The target is a bacterial purine nucleoside phosphorylase, an enzyme of purine salvage. Its site for this 65-residue minibinder consists mostly of loops, with contributions from strands and helices.

Target sequence: MVSVLRPDGEQASQRSTPNADSTAALFDVSPLLSAAGFKHAFFTRIGGVSQFPLDSLNVAAGATGDDPAAVRENVRRCAAALGVRLEQLYFVSQIHSTDAVIIDGSEDRDEVVERKADITASRVSGVACAVRSADCVSVLLGDRRSGAVVAAHSGWRGTVANVVSAGVEVMRSLAPSPSIIAAIGPHIETCCFEVGEDVARDLASASSAGPSVIDRSFAKPHVNLRRVIRAQLVSAGVDDASIDDVPGCTVCNVERYFSFRRDADKSGRMLAAIVARSGATP

Starting binder: FQEWMSIMQDLEVYKIEQLISILKSLIEFLKKAEPGSAEAKEIKEVMEEVIEMIIKKVKEELKKQ

Computed backbone of the complex, before any changes:
């Protein structure tokens, strides 16, 4: 089930809800992360200020050529939805690696965005860790005990390299014996993720799920990234019952999601973020 | 450039016109990169892969004629 929430948490506005020009960023949530007290969001393309073809909640300036002022306002809206200040929302320059940046909240976010990694993490309450995507899988981890968080970017190359296992190891470095919830966000689903045979074989070898992740009912192979990543998380020690699926095919739903597969260099980027909280007691 | 590459999919899945648009974007990245840098070399390598894929797809279209 995919939950669509307004960032203020209250719907009781007597005015009509604005369309794509809303001042509120639109996002999906993981029920498991929410129930464990984690403020988090898988943001859509809706609720920003960017202009066509990046309409409207694009969070990447240099990669897309968007107006930096529009991107800054869009990121500010995402921070507002998460209940944090813009200065506490961190993401990096993703390079399809397994490298991580651990954030303590004192860093200048304008310097952090230049760091090369595919994982952001923090144990400091109030710090928001994020990744950006268009089709690639965003995975959010929360430790029920310590409130430490991880955001991991798993494109197909990162999936082959098992970046989510690296994310779990980062969580263990922040919190001994963590009780991890993982949420797998909207991404390019099996219905659209056509790949060549070599990529299909690499992805089939990337987890204990094996070749069953390849759907051969299409003319060319399609791969179920969700199943690969779920198997990777279980192999890394995350309890299967603690892994949440936030559904949504980014290619199919053009109104809701940016997609590089669909729009190539005309696509914006979406944010996925999770806020570190205090330890197990609310 | 590197963030762009992190979301790039198998080049085979793109249409010729998308590959041309991708190539144009790579040219803009190359203009901004320091000549002779590791980044500039990587951009050029990716540009070569895109060009090879465009040629492959054009040849496939020629065979259909």
């Amino acid at each position: 089930m995919v939950s669509v929430l307004r960032p203020d948490g209250e719907q009781a506005s007597q005015r009509s809800t604005p369309n794509a020009d809303s001042t509120a960023a639109l996002f999906d949530v993981s029920p498991l992360l929410s129930a464990a007290g984690f403020k988090h969001a898988f943001f859509t393309r809706i609720g920003g200020v960017s202009q066509f073809p990046l309409d409207s909640l694009n969070v990447a300036a240099g990669a897309t050529g968007d107006d930096p002022a529009a991107v800054r306002e869009n990121v500010r809206r995402c921070a507002a939805a998460l209940g944090v200040r813009l200065e506490q929302l961190y993401f990096v320059s993703q390079i399809h690696s397994t490298d991580a940046v651990i954030i303590d909240g004192s860093e200048d976010r304008d310097e952090v965005v230049e760091r090369k990694a595919d994982i952001t993490a923090s144990r400091v309450s109030g710090v928001a860790c994020a990744v950006r995507s268009a089709d690639c899988v965003s995975v959010l981890l929360g430790d029920r005990r310590s409130g430490a968080v991880v955001a991991a970017h798993s494109g197909w190359r990162g999936t082959v390299a098992n970046v989510v296992s690296a994310g779990v190891e980062v969580m263990r470095s922040l919190a001994p014996s963590p009780s991890i919830i993982a949420a797998i966000g909207p991404h390019i689903e099996t219905c659209c993720f056509e790949v060549g045979e070599d990529v299909a074989r690499d992805l089939a070898s990337a987890s204990s799920a094996g070749p069953s992740v390849i759907d051969r009912s299409f003319a060319k192979p399609h791969v179920n990234l969700r199943r690969v990543i779920r198997a990777q998380l279980v192999s890394a020690g995350v309890d299967d019952a603690s892994i949440d699926d936030v559904p949504g095919c980014t290619v199919c739903n053009v109104e809701r999601y940016f997609s590089f597969r669909r729009d190539a260099d005309k696509s914006g980027r979406m944010l996925a973020a999770i806020v570190a909280r205090s330890g197990a007691t609310p | 450039f590197q963030e762009w590459m992190s979301i790039m999919q198998d080049l085979e899945v793109y249409k010729i016109e998308q590959l041309i648009s991708i190539l144009k974007s790579l040219i803009e990245f190359l203009k901004k990169a320091e000549p002779g840098s590791a980044e500039a070399k990587e951009i050029k390598e990716v540009m070569e892969e895109v060009i090879e894929m465009i040629i492959k797809k054009v040849k496939e279209e020629l065979k259909k004629q």

Every structure and outcome here is computed, with no laboratory measurement behind it. The binder's first helix lies against target Gln94, Cys136 and Phe260, its connecting loop passes target Arg261, and its second helix meets target Ala264 and Asp265. Each mutant is made from, and compared with, the current lead, initially the starting binder.

What does W4F do in the first helix?

Prediction: Expected affinity is about the same, and the substitution is not kept. Binder Trp4 rests against target Ala63, Phe260 and Asp265. The smaller phenylalanine retains the latter two while binder Glu3 picks up target Ala63, which may even out the exchange.

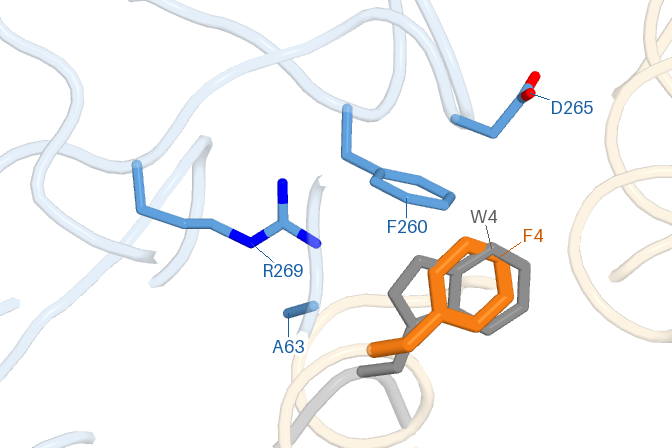
W4F, with the old side chain gray, the new one orange, and target Ala63, Phe260, Asp265 and Arg269 blue. Only one of the repeated predictions is pictured each time, with dashes for its possible hydrogen bonds; only those that persist from model to model count as bonds in the text.

How does Q2T/S21K fare, with a substitution in each helix?

Prediction: Modelled affinity is far lower. Binder Gln2 only grazes the target, whereas Ser21 hydrogen-bonds to target Asp265. Lysine might seem a natural partner for aspartate, but could be too long here. The mutant cannot be placed reliably, and neither substitution can be singled out.

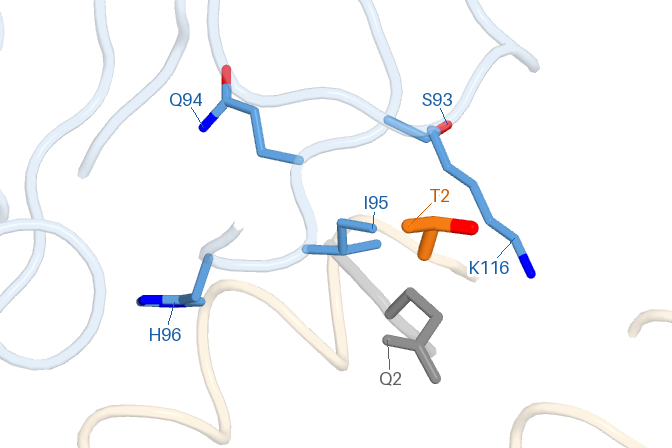
Q2T beside target Gln94, Ile95 and Lys116.

What happens with M8R in the loop?

Prediction: Binding is expected to stay level, so the current lead stands. Binder Met8 touches target Phe260 and hydrogen-bonds through its backbone to target Arg157. Arginine finds no lasting partner, but a new salt bridge from binder Asp10 to target Arg261 may help offset the losses.

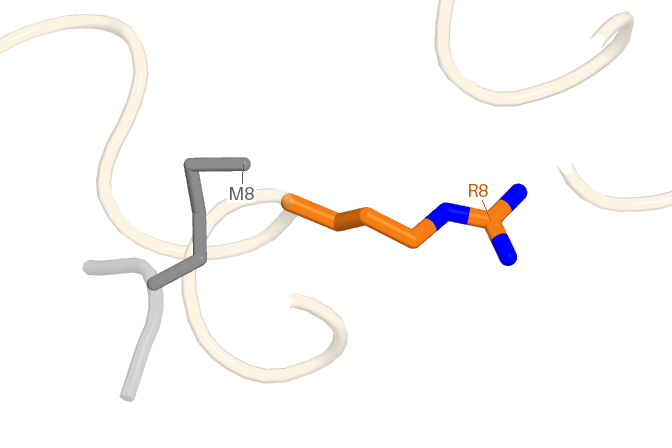
M8R, with the old binder overlaid on the new pose and no target residue near enough to draw.

And S21N, in the second helix?

Prediction: This is a poorer predicted binder. Asparagine can donate hydrogen bonds too, but its larger amide may not fit where the serine hydroxyl meets target Asp265. Without a dependable model of the complex, that remains an inference.

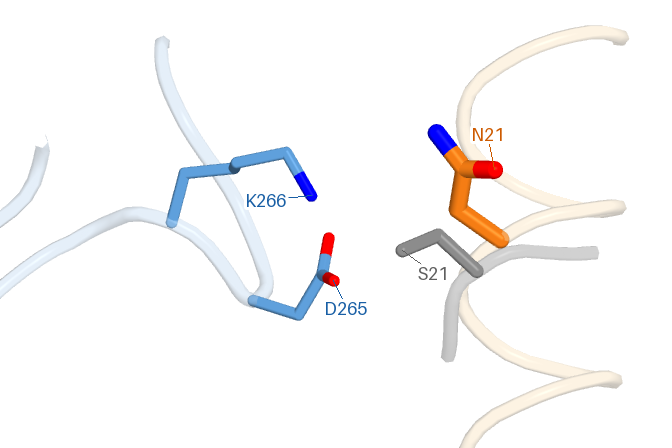
S21N near target Asp265 and Lys266.

What should we expect of I7T/D10K?

Prediction: The pair is predicted to diminish binding sharply. Binder Ile7 nestles against target Cys136, Phe260 and Arg269, while binder Asp10 skims target Trp156, Gly196 and Val199. One substitution shrinks an interface side chain and the other reverses a charge. Either could be responsible, and the mutant's placement is uncertain.

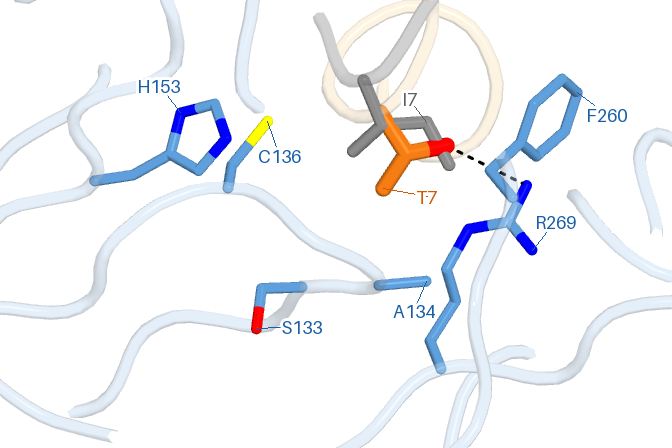
I7T among target Cys136, His153, Phe260 and Arg269.

Where does Q9N/F29I leave us?

Prediction: Computed affinity hardly moves, and neither substitution is retained. Binder Gln9 hydrogen-bonds to target Asp135 and Arg261; the shorter asparagine instead bonds to target Arg157 and leans on Trp156, apparently an even trade. Binder position 29 only brushes the target with either side chain.

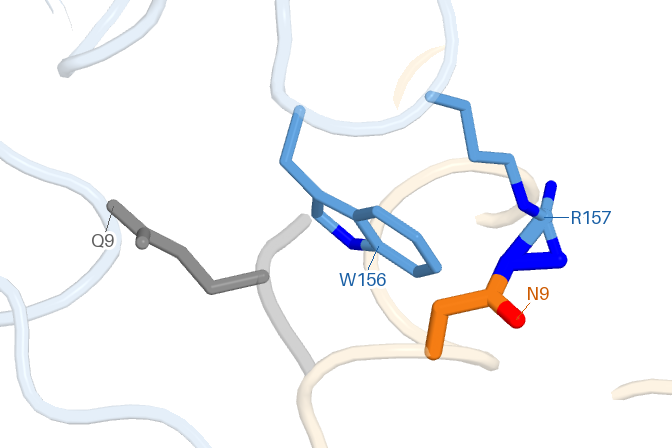
Q9N beside target Trp156 and Arg157, with the old binder overlaid on the new pose.

What comes of I7L/E12W?

Prediction: It is a comparable predicted binder, leaving the current lead in place. Binder Leu7 keeps target Phe260 but loses Cys136 and Arg269. Meanwhile, binder Trp12 spreads over target Glu194, Val195, Gly196 and Lys220, where glutamate scarcely reaches Lys220. Gain and loss may cancel.

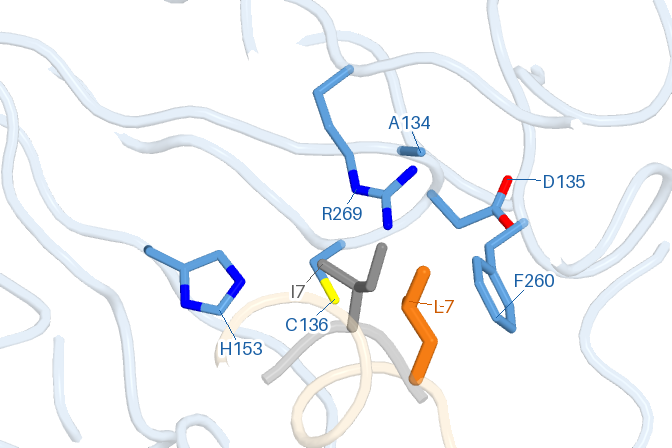
I7L among target Cys136, His153, Phe260 and Arg269.

How about S6N in the first helix?

Prediction: No appreciable change in affinity is expected, and serine stays. Binder Ser6 lies along target Gln94, Ile95 and His96. Asparagine adds hydrogen bonds to the backbone of target Gln94 and His96 and reaches His153. Those bonds may merely repay the cost of stripping water from the amide.

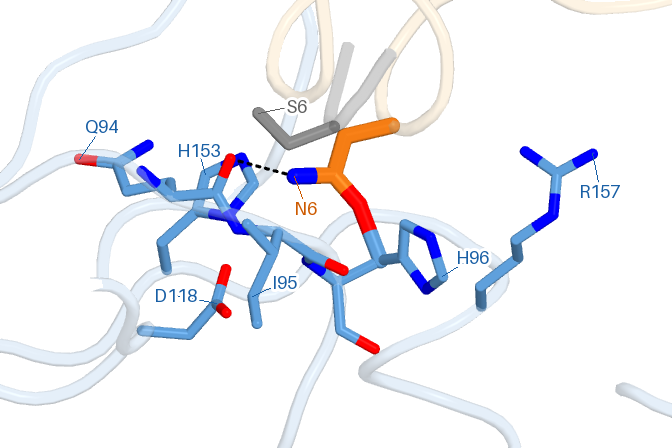
S6N beside target Gln94, Ile95, His96 and His153.

What does Q18M/I22R do in the second helix?

Prediction: It is expected to reduce affinity greatly. Binder Gln18 hydrogen-bonds to the backbone of target Arg262, and binder Ile22 sits against target Ala264. Methionine lacks the amide for that bond, and arginine brings charge to a small nonpolar contact. Both are plausible costs, but no reliable bound structure emerges.

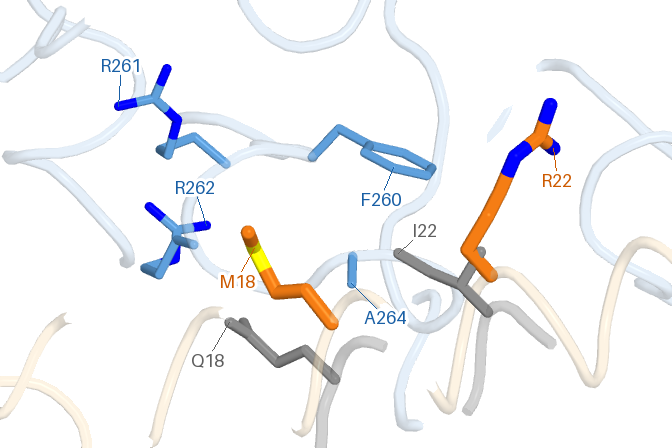
Q18M/I22R overlaid on the earlier design's pose, near target Phe260, Arg261, Arg262 and Ala264.

How does W4Y compare?

Prediction: Its predicted affinity is lower, and its position on the target is unresolved. Since phenylalanine is tolerated in this same background, tyrosine's extra hydroxyl is the likely difficulty, perhaps fitting badly where tryptophan meets target Ala63, Phe260 and Asp265.

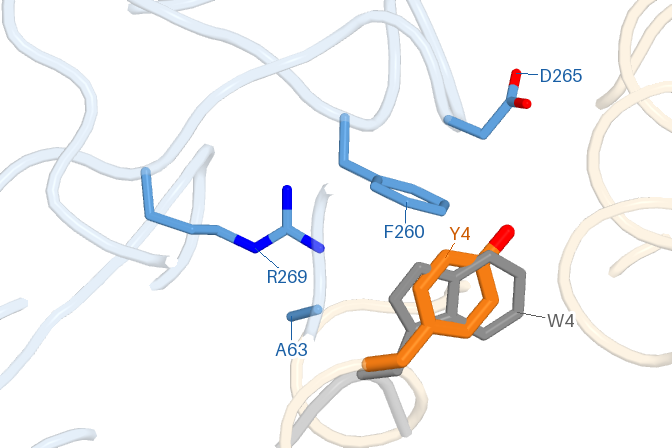
W4Y beside target Ala63, Phe260, Asp265 and Arg269.

What follows from I7E/D10P?

Prediction: The pair is predicted to boost binding and becomes the current lead. Binder Glu7 preserves isoleucine's contacts with target Cys136, Phe260 and Arg269 and extends to Ser133 and Ala134. It also hydrogen-bonds to target His153 and the backbone of Ala134, Asp135 and Cys136. Backbone NH groups are good partners for a carboxylate, which may explain how this pocket accommodates a charge.

Binder Pro10 settles against target Trp156 and Val199, which aspartate only skims, and may stiffen the loop. The hydrogen bonds from binder Met8 to target Arg157 and binder Gln9 to target Asp135 disappear. Because the substitutions arrive together, the credit cannot be divided.

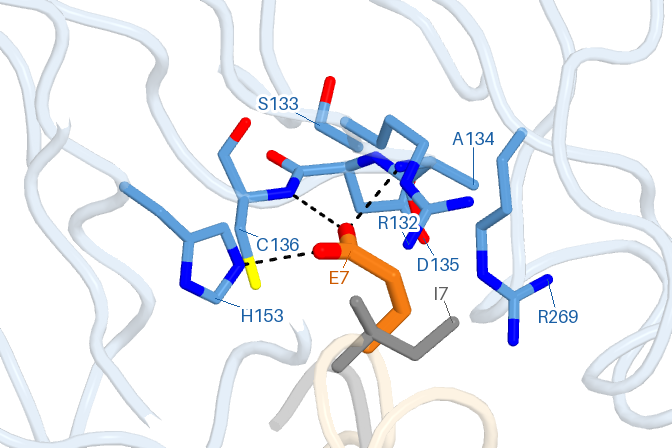
I7E among target Ser133, Ala134, Asp135, Cys136 and His153.

What does W4F do in this background?

Prediction: It gives a far better predicted binder and is carried forward. Binder Phe4 keeps tryptophan's contacts with target Ala63, Phe260 and Asp265, along with its backbone hydrogen bond to target Arg269. The backbone of binder Glu3 now bonds to that arginine too, while binder Gln2 leaves target Lys116. Such modest shifts hardly explain so large an effect. Perhaps the smaller ring lets the helix seat better once Glu7 and Pro10 are present, since the same substitution is neutral without them.

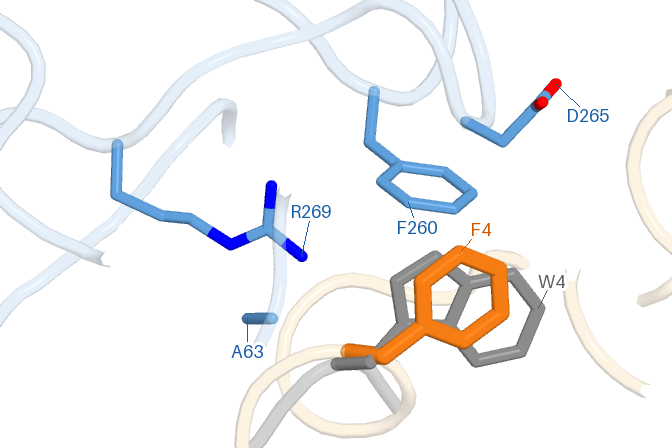
W4F in the I7E/D10P background, beside target Ala63, Phe260, Asp265 and Arg269.

What about F4V/E12K?

Prediction: Expected affinity is much lower. Binder Val4 holds only target Phe260, losing Ala63, Asp265 and the bond to Arg269, and binder Glu7 loses its bond to target Asp135. Binder Lys12, like glutamate, just grazes target Gly196. The contacts suggest that valine is too small, though the charge reversal may also matter.

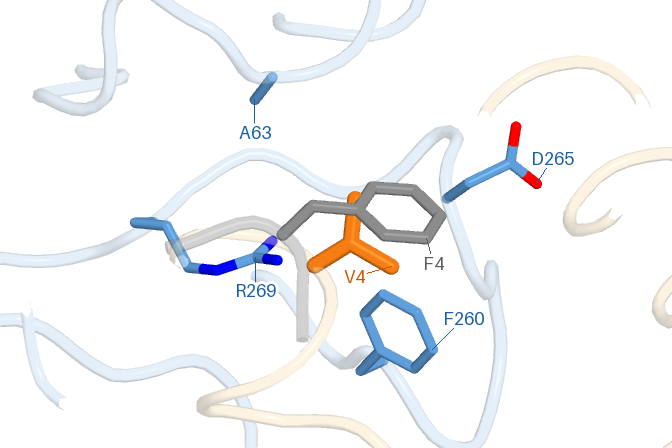
F4V beside target Ala63, Phe260, Asp265 and Arg269.

How does V13I, in the loop, turn out?

Prediction: It is expected to reduce affinity. Both side chains rest on target Arg261, so the contacts do not explain why the extra carbon is unwelcome.

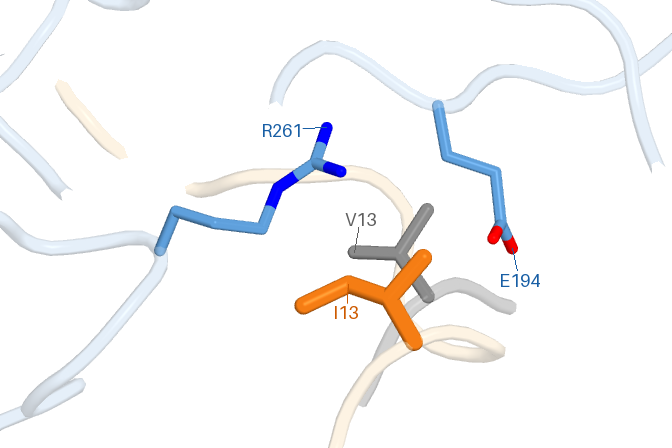
V13I near target Glu194 and Arg261.

What is the effect of Q2H/E7S?

Prediction: This mutant is a far poorer predicted binder. Binder His2 touches target Ile95 just as glutamine does. Binder Ser7 keeps target Phe260 and bonds to Arg269, but gives up the network with His153 and the Ala134 to Cys136 backbone. Binder Glu3 and Phe4 also lose their backbone bonds to target Arg269. Serine's short reach and lack of charge are the likelier cause, although it is not tested alone.

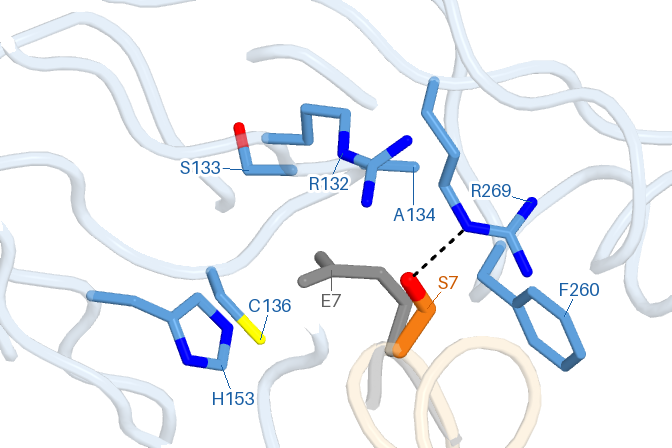
E7S among target Ala134, Cys136, His153, Phe260 and Arg269.

What does E12Y do in the loop?

Prediction: It is expected to enhance affinity and joins the current lead. Binder Glu12 hardly meets target Gly196, whereas tyrosine lies across Val195 and Gly196 and hydrogen-bonds to the glycine's backbone. Binder Gln9 also regains its bond to target Asp135. A flat ring with a hydroxyl plausibly suits the backbone that glycine leaves exposed.

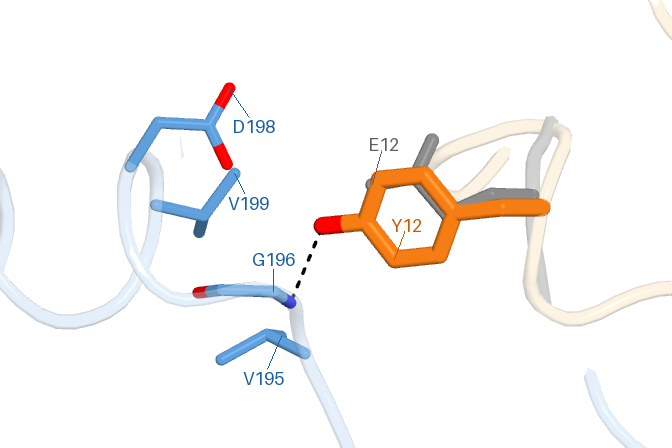
E12Y beside target Val195, Gly196, Asp198 and Val199.

The best design of the series carries W4F/I7E/D10P/E12Y. It is a far better predicted binder than the start, with a confidently modelled interface.

Final binder: FQEFMSEMQPLYVYKIEQLISILKSLIEFLKKAEPGSAEAKEIKEVMEEVIEMIIKKVKEELKKQ

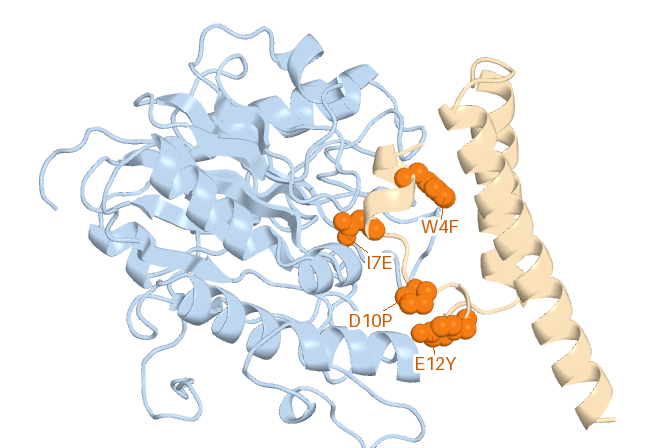
The whole final complex, with the target pale blue, the binder pale orange, and side chains that differ from the start as orange spheres.

What, then, does this target want from a binder? In the first helix, the predictions favor glutamate at position 7, reaching target His153 and the Ala134 to Cys136 backbone, together with phenylalanine at 4 against target Ala63, Phe260 and Asp265. In the loop, they favor proline at 10 beside target Trp156 (introduced only alongside Glu7), tyrosine at 12 over target Val195 and Gly196, and valine at 13 against target Arg261. In the second helix, they favor keeping Gln18 and the small Ser21 as hydrogen-bonding partners for target Arg262 and Asp265, with the nonpolar binder Ile22 against target Ala264.

The predictions disfavor tyrosine at binder position 4, isoleucine at 13 and asparagine at 21. Less certainly, because these come in pairs of substitutions, they argue against valine at 4, short polar residues at 7, and long positive side chains at 21 or 22. Extra contacts alone need not raise predicted affinity, and a substitution that is neutral in one background can matter greatly in another.